# Editing a minibinder against a DUF1444 family protein

The target is a DUF1444 family protein from Bacteroidales.

Target sequence: MIDLKKVFPRLKETYSNDDPVTLEMQDGKTITLTEEDSPVMKPFAQNLTISYALDMGTHYQFVPNRDLSEELTIEMLHEAALENMIDEIADNIQAHGEPADVLMITNGGNYEAAMLIWNDIWSQIESVVGGELYVAVPARDVLYVAPKSNPDAIERLSNLIKRLFDEDENAQGLMVRHIYKRGESGWEVVASA

Starting binder, the first reference: MKKIKRYKRIKRMFYILDFVFGEPKDGKLDKLKKAVRKDASKEKILESYNELKKELNEEQKEILKELMKKNFDELKGVLE

A model of the two together, with the target as the first chain:
């Protein structure tokens, strides 16, 4: 039913809500956002969640929980989304800056932060920076990487995050203020700006 | 305290916006989110609201209007 060739990952700041989402309209009607109508969400890291969206041409439409079935699992969505993203960005990846200081990685302006999901690329990025690293994804189209061997790495990343959130009037797609390290079980928060 | 409560309210607002409207590629939803997150002027928020509204059907317009009213007391009299 869903065209898996059009599914892409959308990395987002985690929203958790124990209460139903209810919106009371002007005419007294109530709209309730049910769980089955809500987007499929896969926890990814502290304060980061993966949603899956169909590329409709003019917009992304989030895959709702009601579409999940025995024939369409979260694992199938994730695998398809990752493959489609890789196909879209792999020839466009660029690194800017100094590997011993801070790199900014770009891939076309839509999936920079989502590269955190792409496990296989990170050993290559570690080779470029010469070891273990920290990352920041303060916006959808922003990925900063700094080597752990840089004694100023956390401070440098914090300042870049603060600039985007607090000073940059043109910044869009803001996500999280966290700095992550690559651990054995995934991305772990080590600081916040 | 007030900053944390505002932050949680903004996260809820953005979740609802994404749920209802998806993620338009023209950047208009992102502009509204940015204006809200940065606590921009009333004029800038209204500008972003009006630009986004142009892309919506009547049901979506009503939902957006009520969501804005719920989050911005100062706009309740000027939203269309």
């Amino acid at each position: 039913m869903i065209d898996l060739k059009k599914v892409f990952p959308r990395l987002k700041e985690t929203y958790s809500n124990d209460d139903p989402v209810t919106l009371e309209m002007q005419d007294g009607k109530t709209i309730t956002l049910t769980e089955e109508d809500s987007p499929v969400m896969k926890p990814f890291a502290q304060n980061l969640t993966i949603s899956y969206a169909l590329d409709m041409g003019t917009h992304y439409q989030f895959v709702p929980n009601r579409d999940l079935s025995e024939e369409l699992t979260i694992e199938m969505l994730h695998e398809a989304a990752l493959e489609n993203m890789i196909d879209e960005i792999a020839d466009n990846i660029q690194a800017h800056g100094e590997p011993a200081d801070v790199l900014m990685i770009t891939n076309g302006g839509n999936y920079e932060a989502a590269m955190l999901i792409w496990n296989d690329i990170w050993s290559q990025i570690e080779s470029v920076v010469g070891g273990e690293l920290y990352v920041a994804v303060p916006a959808r189209d922003v990925l900063y990487v700094a080597p752990k061997s840089n004694p100023d790495a956390i401070e440098r990343l914090s300042n870049l995050i603060k600039r985007l959130f607090d000073e940059d009037e043109n910044a869009q797609g803001l996500m999280v203020r966290h700095i992550y390290k690559r651990g054995e079980s995934g991305w772990e928060v080590v600081a916040s700006a | 305290m007030k900053k944390i409560k505002r932050y949680k309210r903004i996260k809820r607002m953005f979740y609802i916006l994404d749920f209802v409207f998806g993620e338009p590629k023209d950047g208009k939803l992102d502009k509204l989110k940015k204006a809200v997150r940065k606590d921009a002027s009333k004029e800038k928020i209204l500008e972003s609201y009006n630009e986004l509204k142009k892309e919506l059907n009547e049901e979506q317009k009503e939902i957006l209007k009520e969501l804005m009213k719920k989050n911005f007391d100062e706009l309740k009299g000027v939203l269309e």

All structures and binding outcomes here are computed, not measured.

## Variant 1

The binder edits are Phe19→Tyr and Glu23→Lys. Phe19, in helix 1, lies against target Leu33 and Asp37 to Pro39. Glu23, in the following loop, forms salt bridges with target Arg10 and Arg140 and a backbone hydrogen bond with target Tyr60.

The takeaway for this pair: predicted binding deteriorates sharply. No reliable complex emerges, plausibly because lysine brings positive charge to the two arginines.

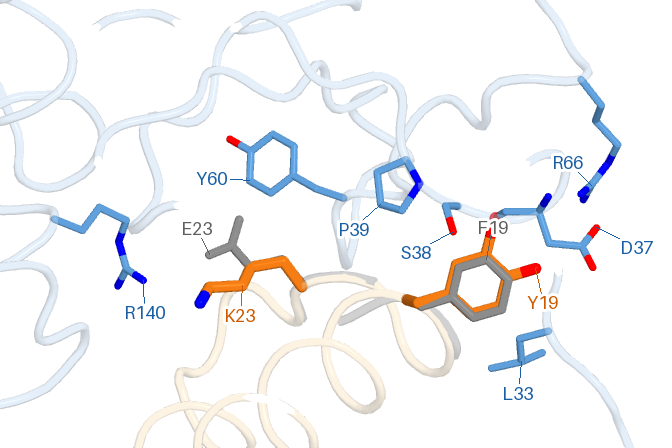
Phe19→Tyr and Glu23→Lys near target Leu33, Pro39 and Arg140, with old side chains gray, new ones orange and target residues blue. The close-ups each come from a single predicted structure, whose polar contacts are dashed; only those that persist from model to model count as bonds in the text.

## Variant 2

Phe19→Trp and Glu23→Trp put large aromatic rings at the same positions.

When introduced into this binder, they impair predicted binding. Trp19 adds contact with target Val21 and a hydrogen bond to the target's Asp37 backbone. Trp23 keeps the backbone bond and rests against both arginines, but the lost salt bridges probably outweigh the packing.

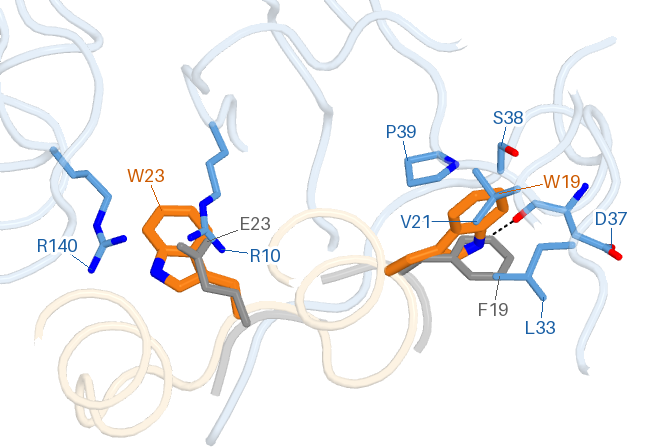
Glu23→Trp and Phe19→Trp with target Arg10, Val21, Asp37 and Arg140.

## Variant 3

The edits are Arg12→Leu and Lys25→Glu. Binder Arg12 leans on target Tyr15. Binder Lys25 pairs with target Asp55, hydrogen-bonds to the backbone of target Gly57 and Thr58, and touches target Tyr60.

Introducing them greatly lowers predicted affinity, leaving no convincing placement. Repulsion between the new glutamate and target Asp55 is a likely contributor.

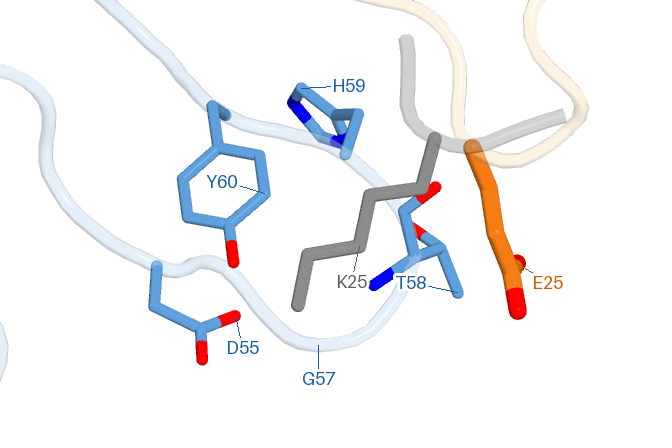
Lys25→Glu beside target Asp55, Thr58 and Tyr60.

## Variant 4

Here the binder receives Pro24→Asn and Ile63→Phe. Pro24 grazes target Thr58 and His59, while Ile63, in helix 4, sits against target Met25 and Ile31.

The computed result is that binding deteriorates greatly. Asn24 remains marginal, and Phe63 exchanges target Ile31 for Leu23. Such modest contact changes hardly explain the drop, though losing proline may loosen the loop carrying binder Glu23 and Lys25.

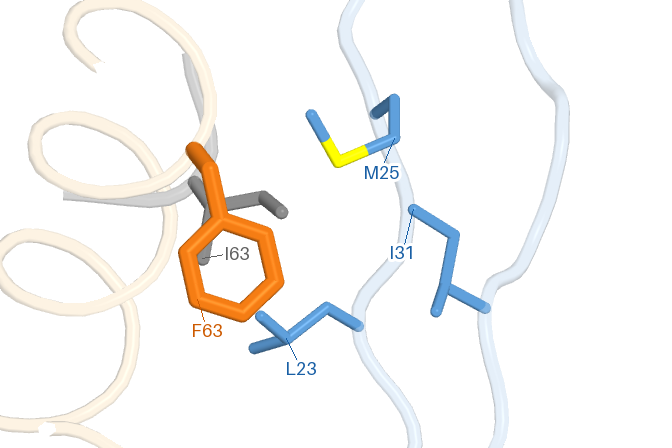
Ile63→Phe among target Leu23, Met25 and Ile31.

## Variant 5

Glu23→Asp, Arg37→Lys and Ile63→Ala shorten the side chains facing the target's arginine pair, Leu174 and Met25, respectively. Binder Arg37, in helix 2, both touches target Leu174 and hydrogen-bonds to its backbone.

In this binder, the edits severely impair predicted binding, and no dependable pose remains. Both charges are preserved, so lost reach or hydrophobic bulk may be responsible.

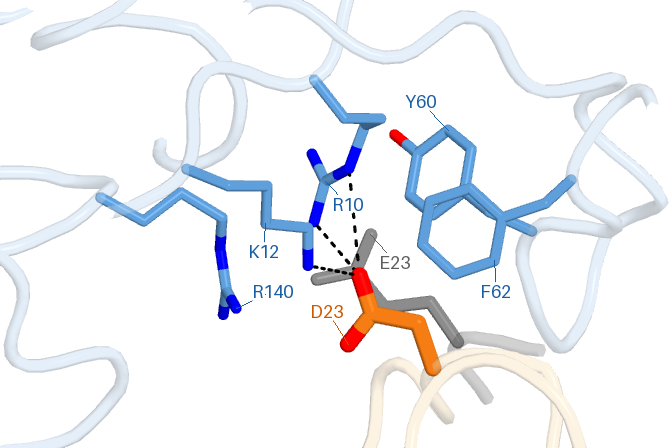
Glu23→Asp near target Arg10, Tyr60 and Arg140.

## Variant 6

Glu23→Leu, Lys25→Leu and Arg37→Met place hydrophobic residues where the binder meets the target's arginine pair, Asp55 and Leu174.

Introducing them lowers expected affinity drastically. The complex cannot be modelled with confidence, presumably because these side chains cannot replace the salt bridges and hydrogen bonds.

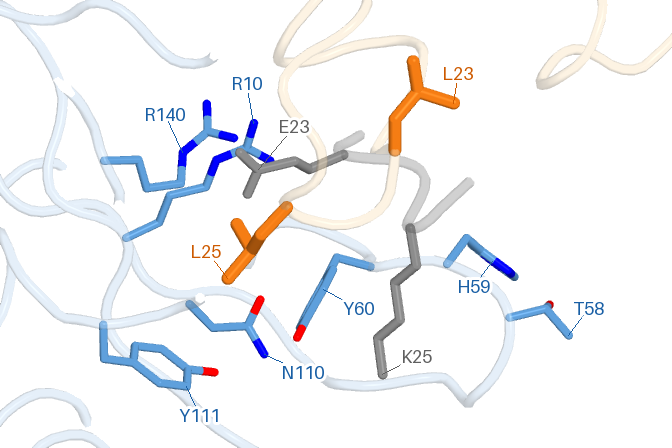
Glu23→Leu and Lys25→Leu near target Arg10, Thr58, Tyr60 and Arg140.

## Variant 7

Lys11→Ile and Arg12→Lys alter helix 1. Both original residues touch target Tyr15, and Lys11 also contacts target Glu13 and hydrogen-bonds to the target's Thr14 backbone.

The takeaway here: predicted binding holds about steady. Ile11 retains the packing without the hydrogen bond, and Lys12 additionally reaches target Asn17 and Val21. Position 11 seems not to need a charge. The starting design remains the reference.

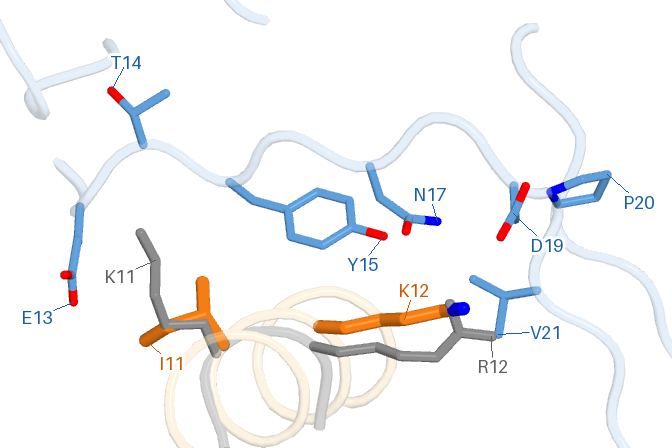
Lys11→Ile and Arg12→Lys with target Glu13, Tyr15, Asn17 and Val21.

## Variant 8

The edits are Arg12→Met and Asp18→Trp. Binder Arg12 touches target Tyr15, while binder Asp18 forms a salt bridge with target Lys12 and lies against target Phe62.

Placed in this binder, they badly impair predicted binding, with no trustworthy pose. Tryptophan removes the lysine's charge partner and may be too bulky, although Met12 could share the blame.

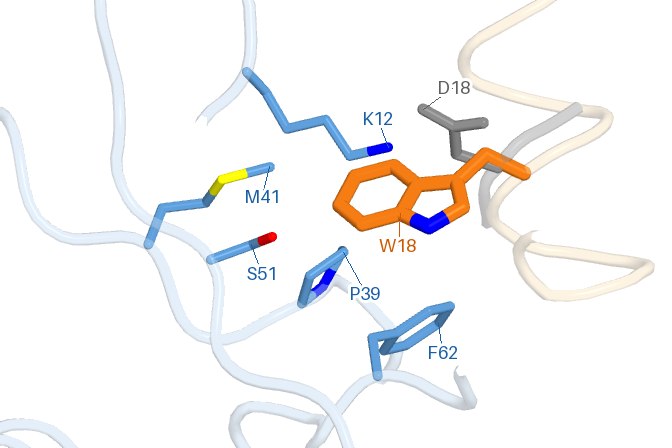
Asp18→Trp near target Lys12 and Phe62.

## Variant 9

Lys11→Arg and Arg12→Lys swap the basic residues beside target Tyr15, and Arg37→Pro replaces the residue bonded to target Leu174.

Introducing all three sharply lowers predicted affinity, and the binder finds no clear position. Binder Lys12 is tolerated in variant 7, so suspicion falls mainly on proline, which removes the side-chain hydrogen bond and tends to break helices.

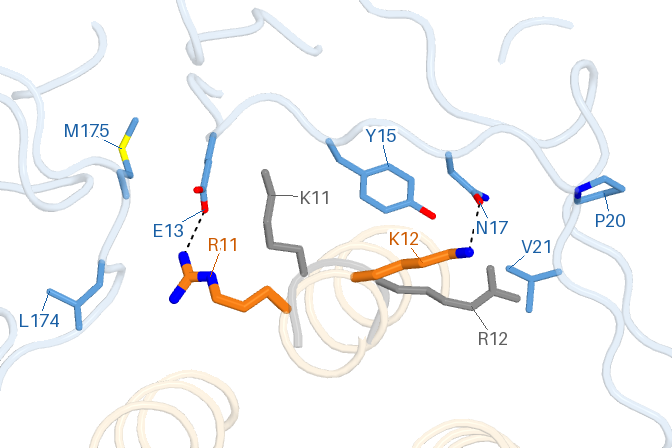
Lys11→Arg and Arg12→Lys near target Glu13, Tyr15 and Val21.

## Variant 10

The edits are Lys11→Leu, Phe21→Leu and Lys34→Arg. Binder Lys11 lies along target Glu13 to Tyr15, and Phe21 has no lasting target contact. Binder Lys34 touches target Glu169 and Ala171, hydrogen-bonding to the former's backbone.

For this combination, predicted binding improves. Leu11 keeps the packing, Leu21 stays off the interface, and Arg34 bonds to the backbone of target Asp168, Glu169 and Ala171. Arginine's broad guanidinium group may suit this loop's carbonyls, though its contribution is not isolated. This variant becomes the reference.

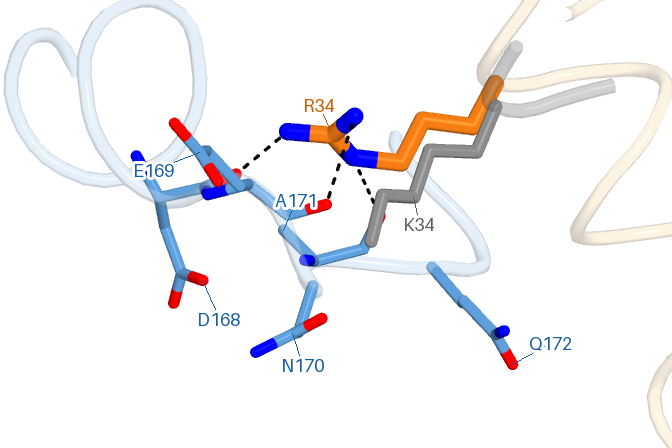
Lys34→Arg beside target Asp168, Glu169 and Ala171.

## Variant 11

Asp18→Ser, Glu23→Val and Lys25→Glu change the binder's partners for target Lys12, the arginine pair and Asp55. In this reference, Glu23 also reaches target Lys12.

When introduced, these edits strongly impair predicted binding. The binder shifts: Ser18 only brushes target Phe62, Val23 loses steady contact, and Glu25 pairs with target Lys12 instead. The original salt bridges probably help fix the binder's position.

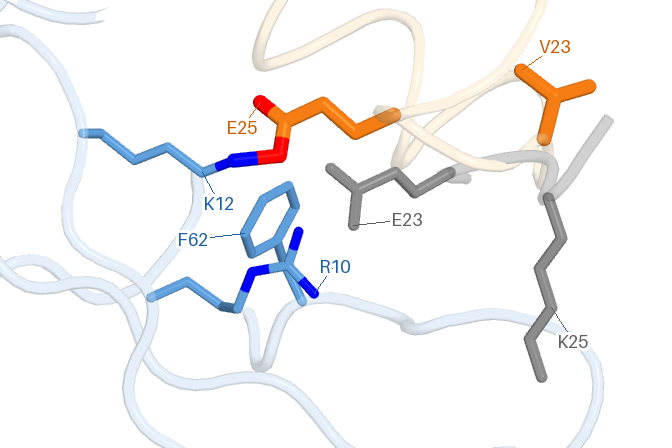
Lys25→Glu and Glu23→Val with target Arg10, Lys12 and Phe62, the old binder overlaid on the new pose.

## Variant 12

The edits are Tyr15→Asn and Asp18→Glu. Binder Tyr15 nestles among target Tyr15, Asn17, Pro39 and Met41, hydrogen-bonding to target Asn17 and Ser38. Binder Asp18 pairs with target Lys12.

Introducing the pair lowers predicted affinity. Asn15 hydrogen-bonds to target Tyr15 and still touches Pro39, but loses the target's Asn17, Ser38 and Met41. Glu18 keeps the salt bridge. Either the lost contacts or the longer acid could be responsible.

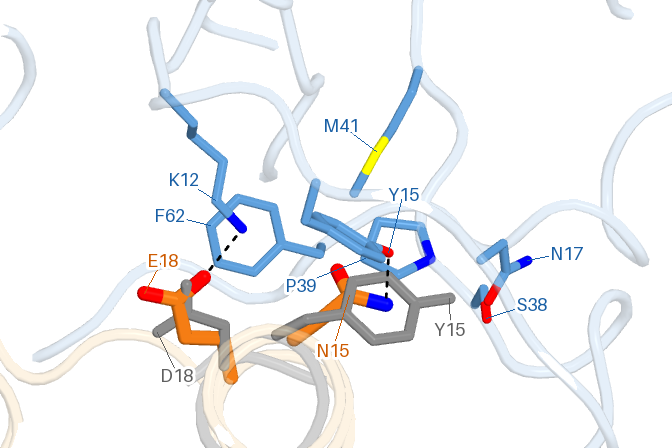
Tyr15→Asn and Asp18→Glu with target Lys12, Tyr15, Ser38 and Phe62.

## Variant 13

Tyr15→Asn returns at the site beside target Tyr15 and Ser38, now with Lys5→Glu. Binder Lys5 makes no steady target contact.

The takeaway for these edits: predicted binding improves. Asn15 hydrogen-bonds to both target Tyr15 and Ser38, while Glu5 stays clear. The tyrosine ring therefore appears dispensable, which points to Glu18 in variant 12. However, Glu5 may itself help by reducing the binder's crowded positive charge. This variant becomes the reference.

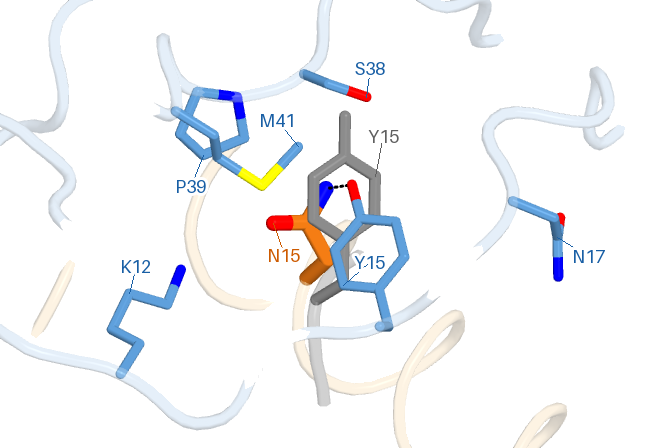
Tyr15→Asn among target Tyr15, Ser38 and Pro39.

## Variant 14

The edits are Lys25→Tyr and Leu67→Val. Binder Lys25 links to target Asp55, Gly57, Thr58 and Tyr60, while Leu67, in helix 4, skims target Val21 and Leu23.

In this binder, they greatly impair modelled binding. Val67 settles against target Leu23, but Tyr25 retains only target Thr58. The missing salt bridge is the likely cost, consistent with every other replacement of Lys25.

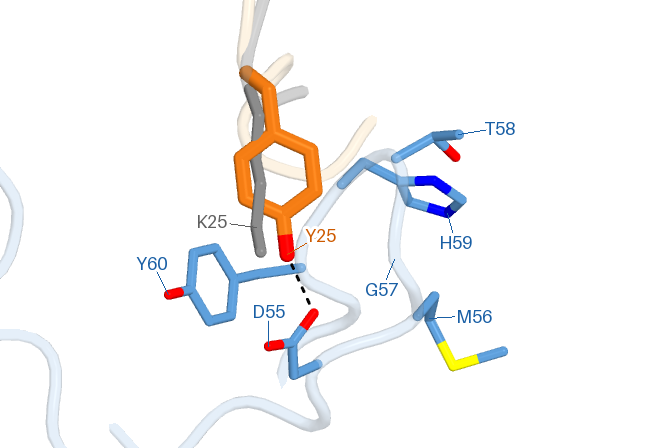
Lys25→Tyr beside target Asp55, Gly57 and Thr58.

## Variant 15

The binder receives Phe19→Thr and Asn57→Thr. Phe19 now touches target Asp37, Pro39 and Pro64, and loop residue Asn57 has no persistent target contact.

Introducing these edits raises predicted affinity. Thr19 touches only target Asp37, and Thr57 remains off the interface, so the contacts do not explain the gain. An aromatic ring at position 19 seems unnecessary. This variant becomes the reference.

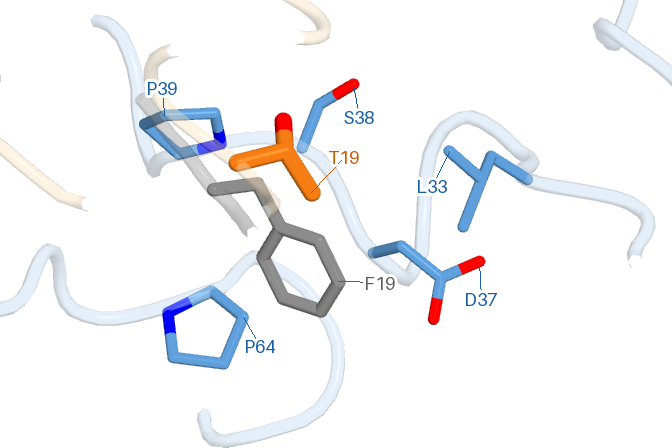
Phe19→Thr near target Asp37, Pro39 and Pro64.

## Variant 16

The edits are Tyr7→His and Phe72→Leu. Binder Tyr7 rests on and hydrogen-bonds to target Glu13, whereas Phe72 makes no regular target contact.

Here, predicted binding holds roughly steady. His7 keeps the hydrogen bond without the packing, suggesting that the polar contact suffices, and Leu72 stays clear. The reference is unchanged.

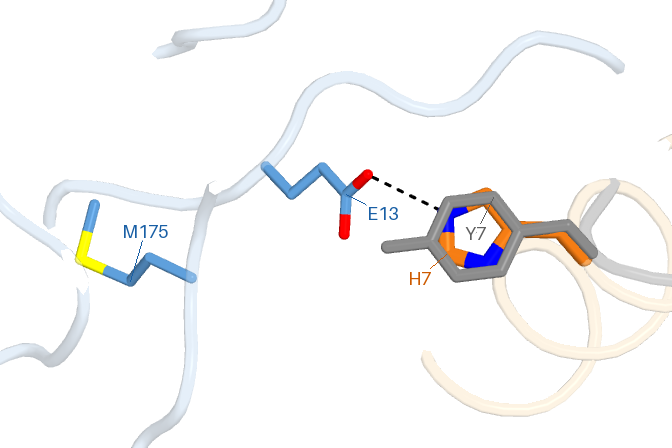
Tyr7→His with target Glu13 and Met175.

## Variant 17

Glu23→Leu replaces the acid between target Arg10 and Arg140, and Leu67→Lys replaces a faint contact with target Leu23.

Introduced together, they severely impair predicted binding and yield no credible complex. Loss of the acid again offers an explanation, although lysine may also sit poorly beside the target's leucine.

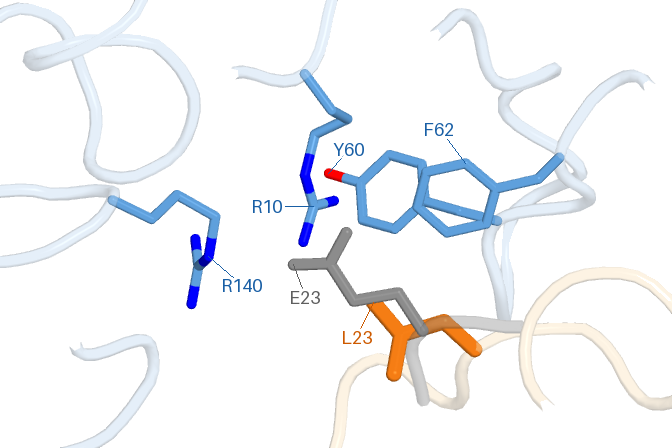
Glu23→Leu near target Arg10, Tyr60 and Arg140.

## Variant 18

Ser41→Glu, Phe72→Leu and Glu80→Pro alter binder loop positions without steady target contacts.

Introducing them lowers computed affinity greatly, and no secure pose is found. The contacts offer no explanation. Leu72 is tolerated in variant 16, so Glu41 or Pro80 may act indirectly.

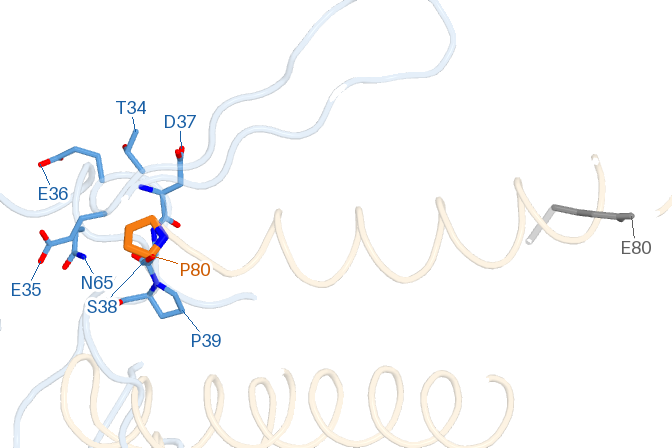
Glu80→Pro with target Thr34 to Pro39 and Asn65, the variant overlaid on the earlier design's pose.

## The best design

Variant 15 is best overall, with a confidently modelled interface and far better predicted binding than the start. It carries Lys5→Glu, Lys11→Leu, Tyr15→Asn, Phe19→Thr, Phe21→Leu, Lys34→Arg and Asn57→Thr.

Final sequence: MKKIERYKRILRMFNILDTVLGEPKDGKLDKLKRAVRKDASKEKILESYNELKKELTEEQKEILKELMKKNFDELKGVLE

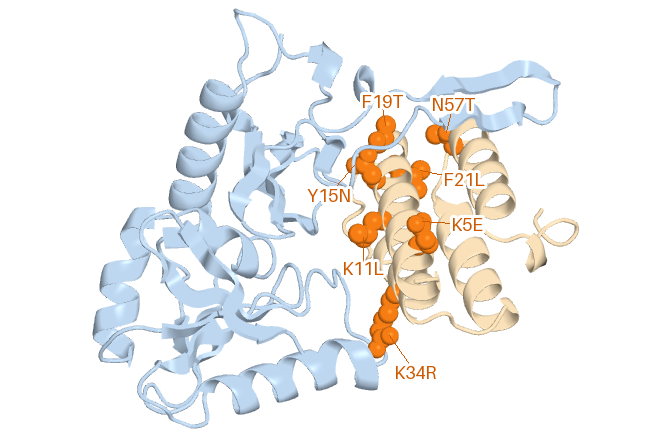
The final complex, with the target pale blue, the binder pale orange and side chains that differ from the start as orange spheres.

## What this target wants

The predictions favor three charged binder residues: Glu23 for target Arg10 and Arg140, Lys25 for target Asp55, and Asp18 for target Lys12. Every variant replacing one fares worse, even when the charge is kept, although each also contains other edits.

Around these, the favored design uses binder Arg34 and Arg37 to hydrogen-bond to the target backbone between Asp168 and Leu174, and Ile63 to cover target Met25 and Ile31. Helix 1 accepts an aliphatic residue at 11, small polar residues at 15 and 19, and tyrosine or histidine at 7 facing target Glu13.

The predictions argue against reversing or removing the key charges, resizing Ile63, or putting proline in helix 2. They also counsel care at positions without steady contacts, where edits can still accompany large losses.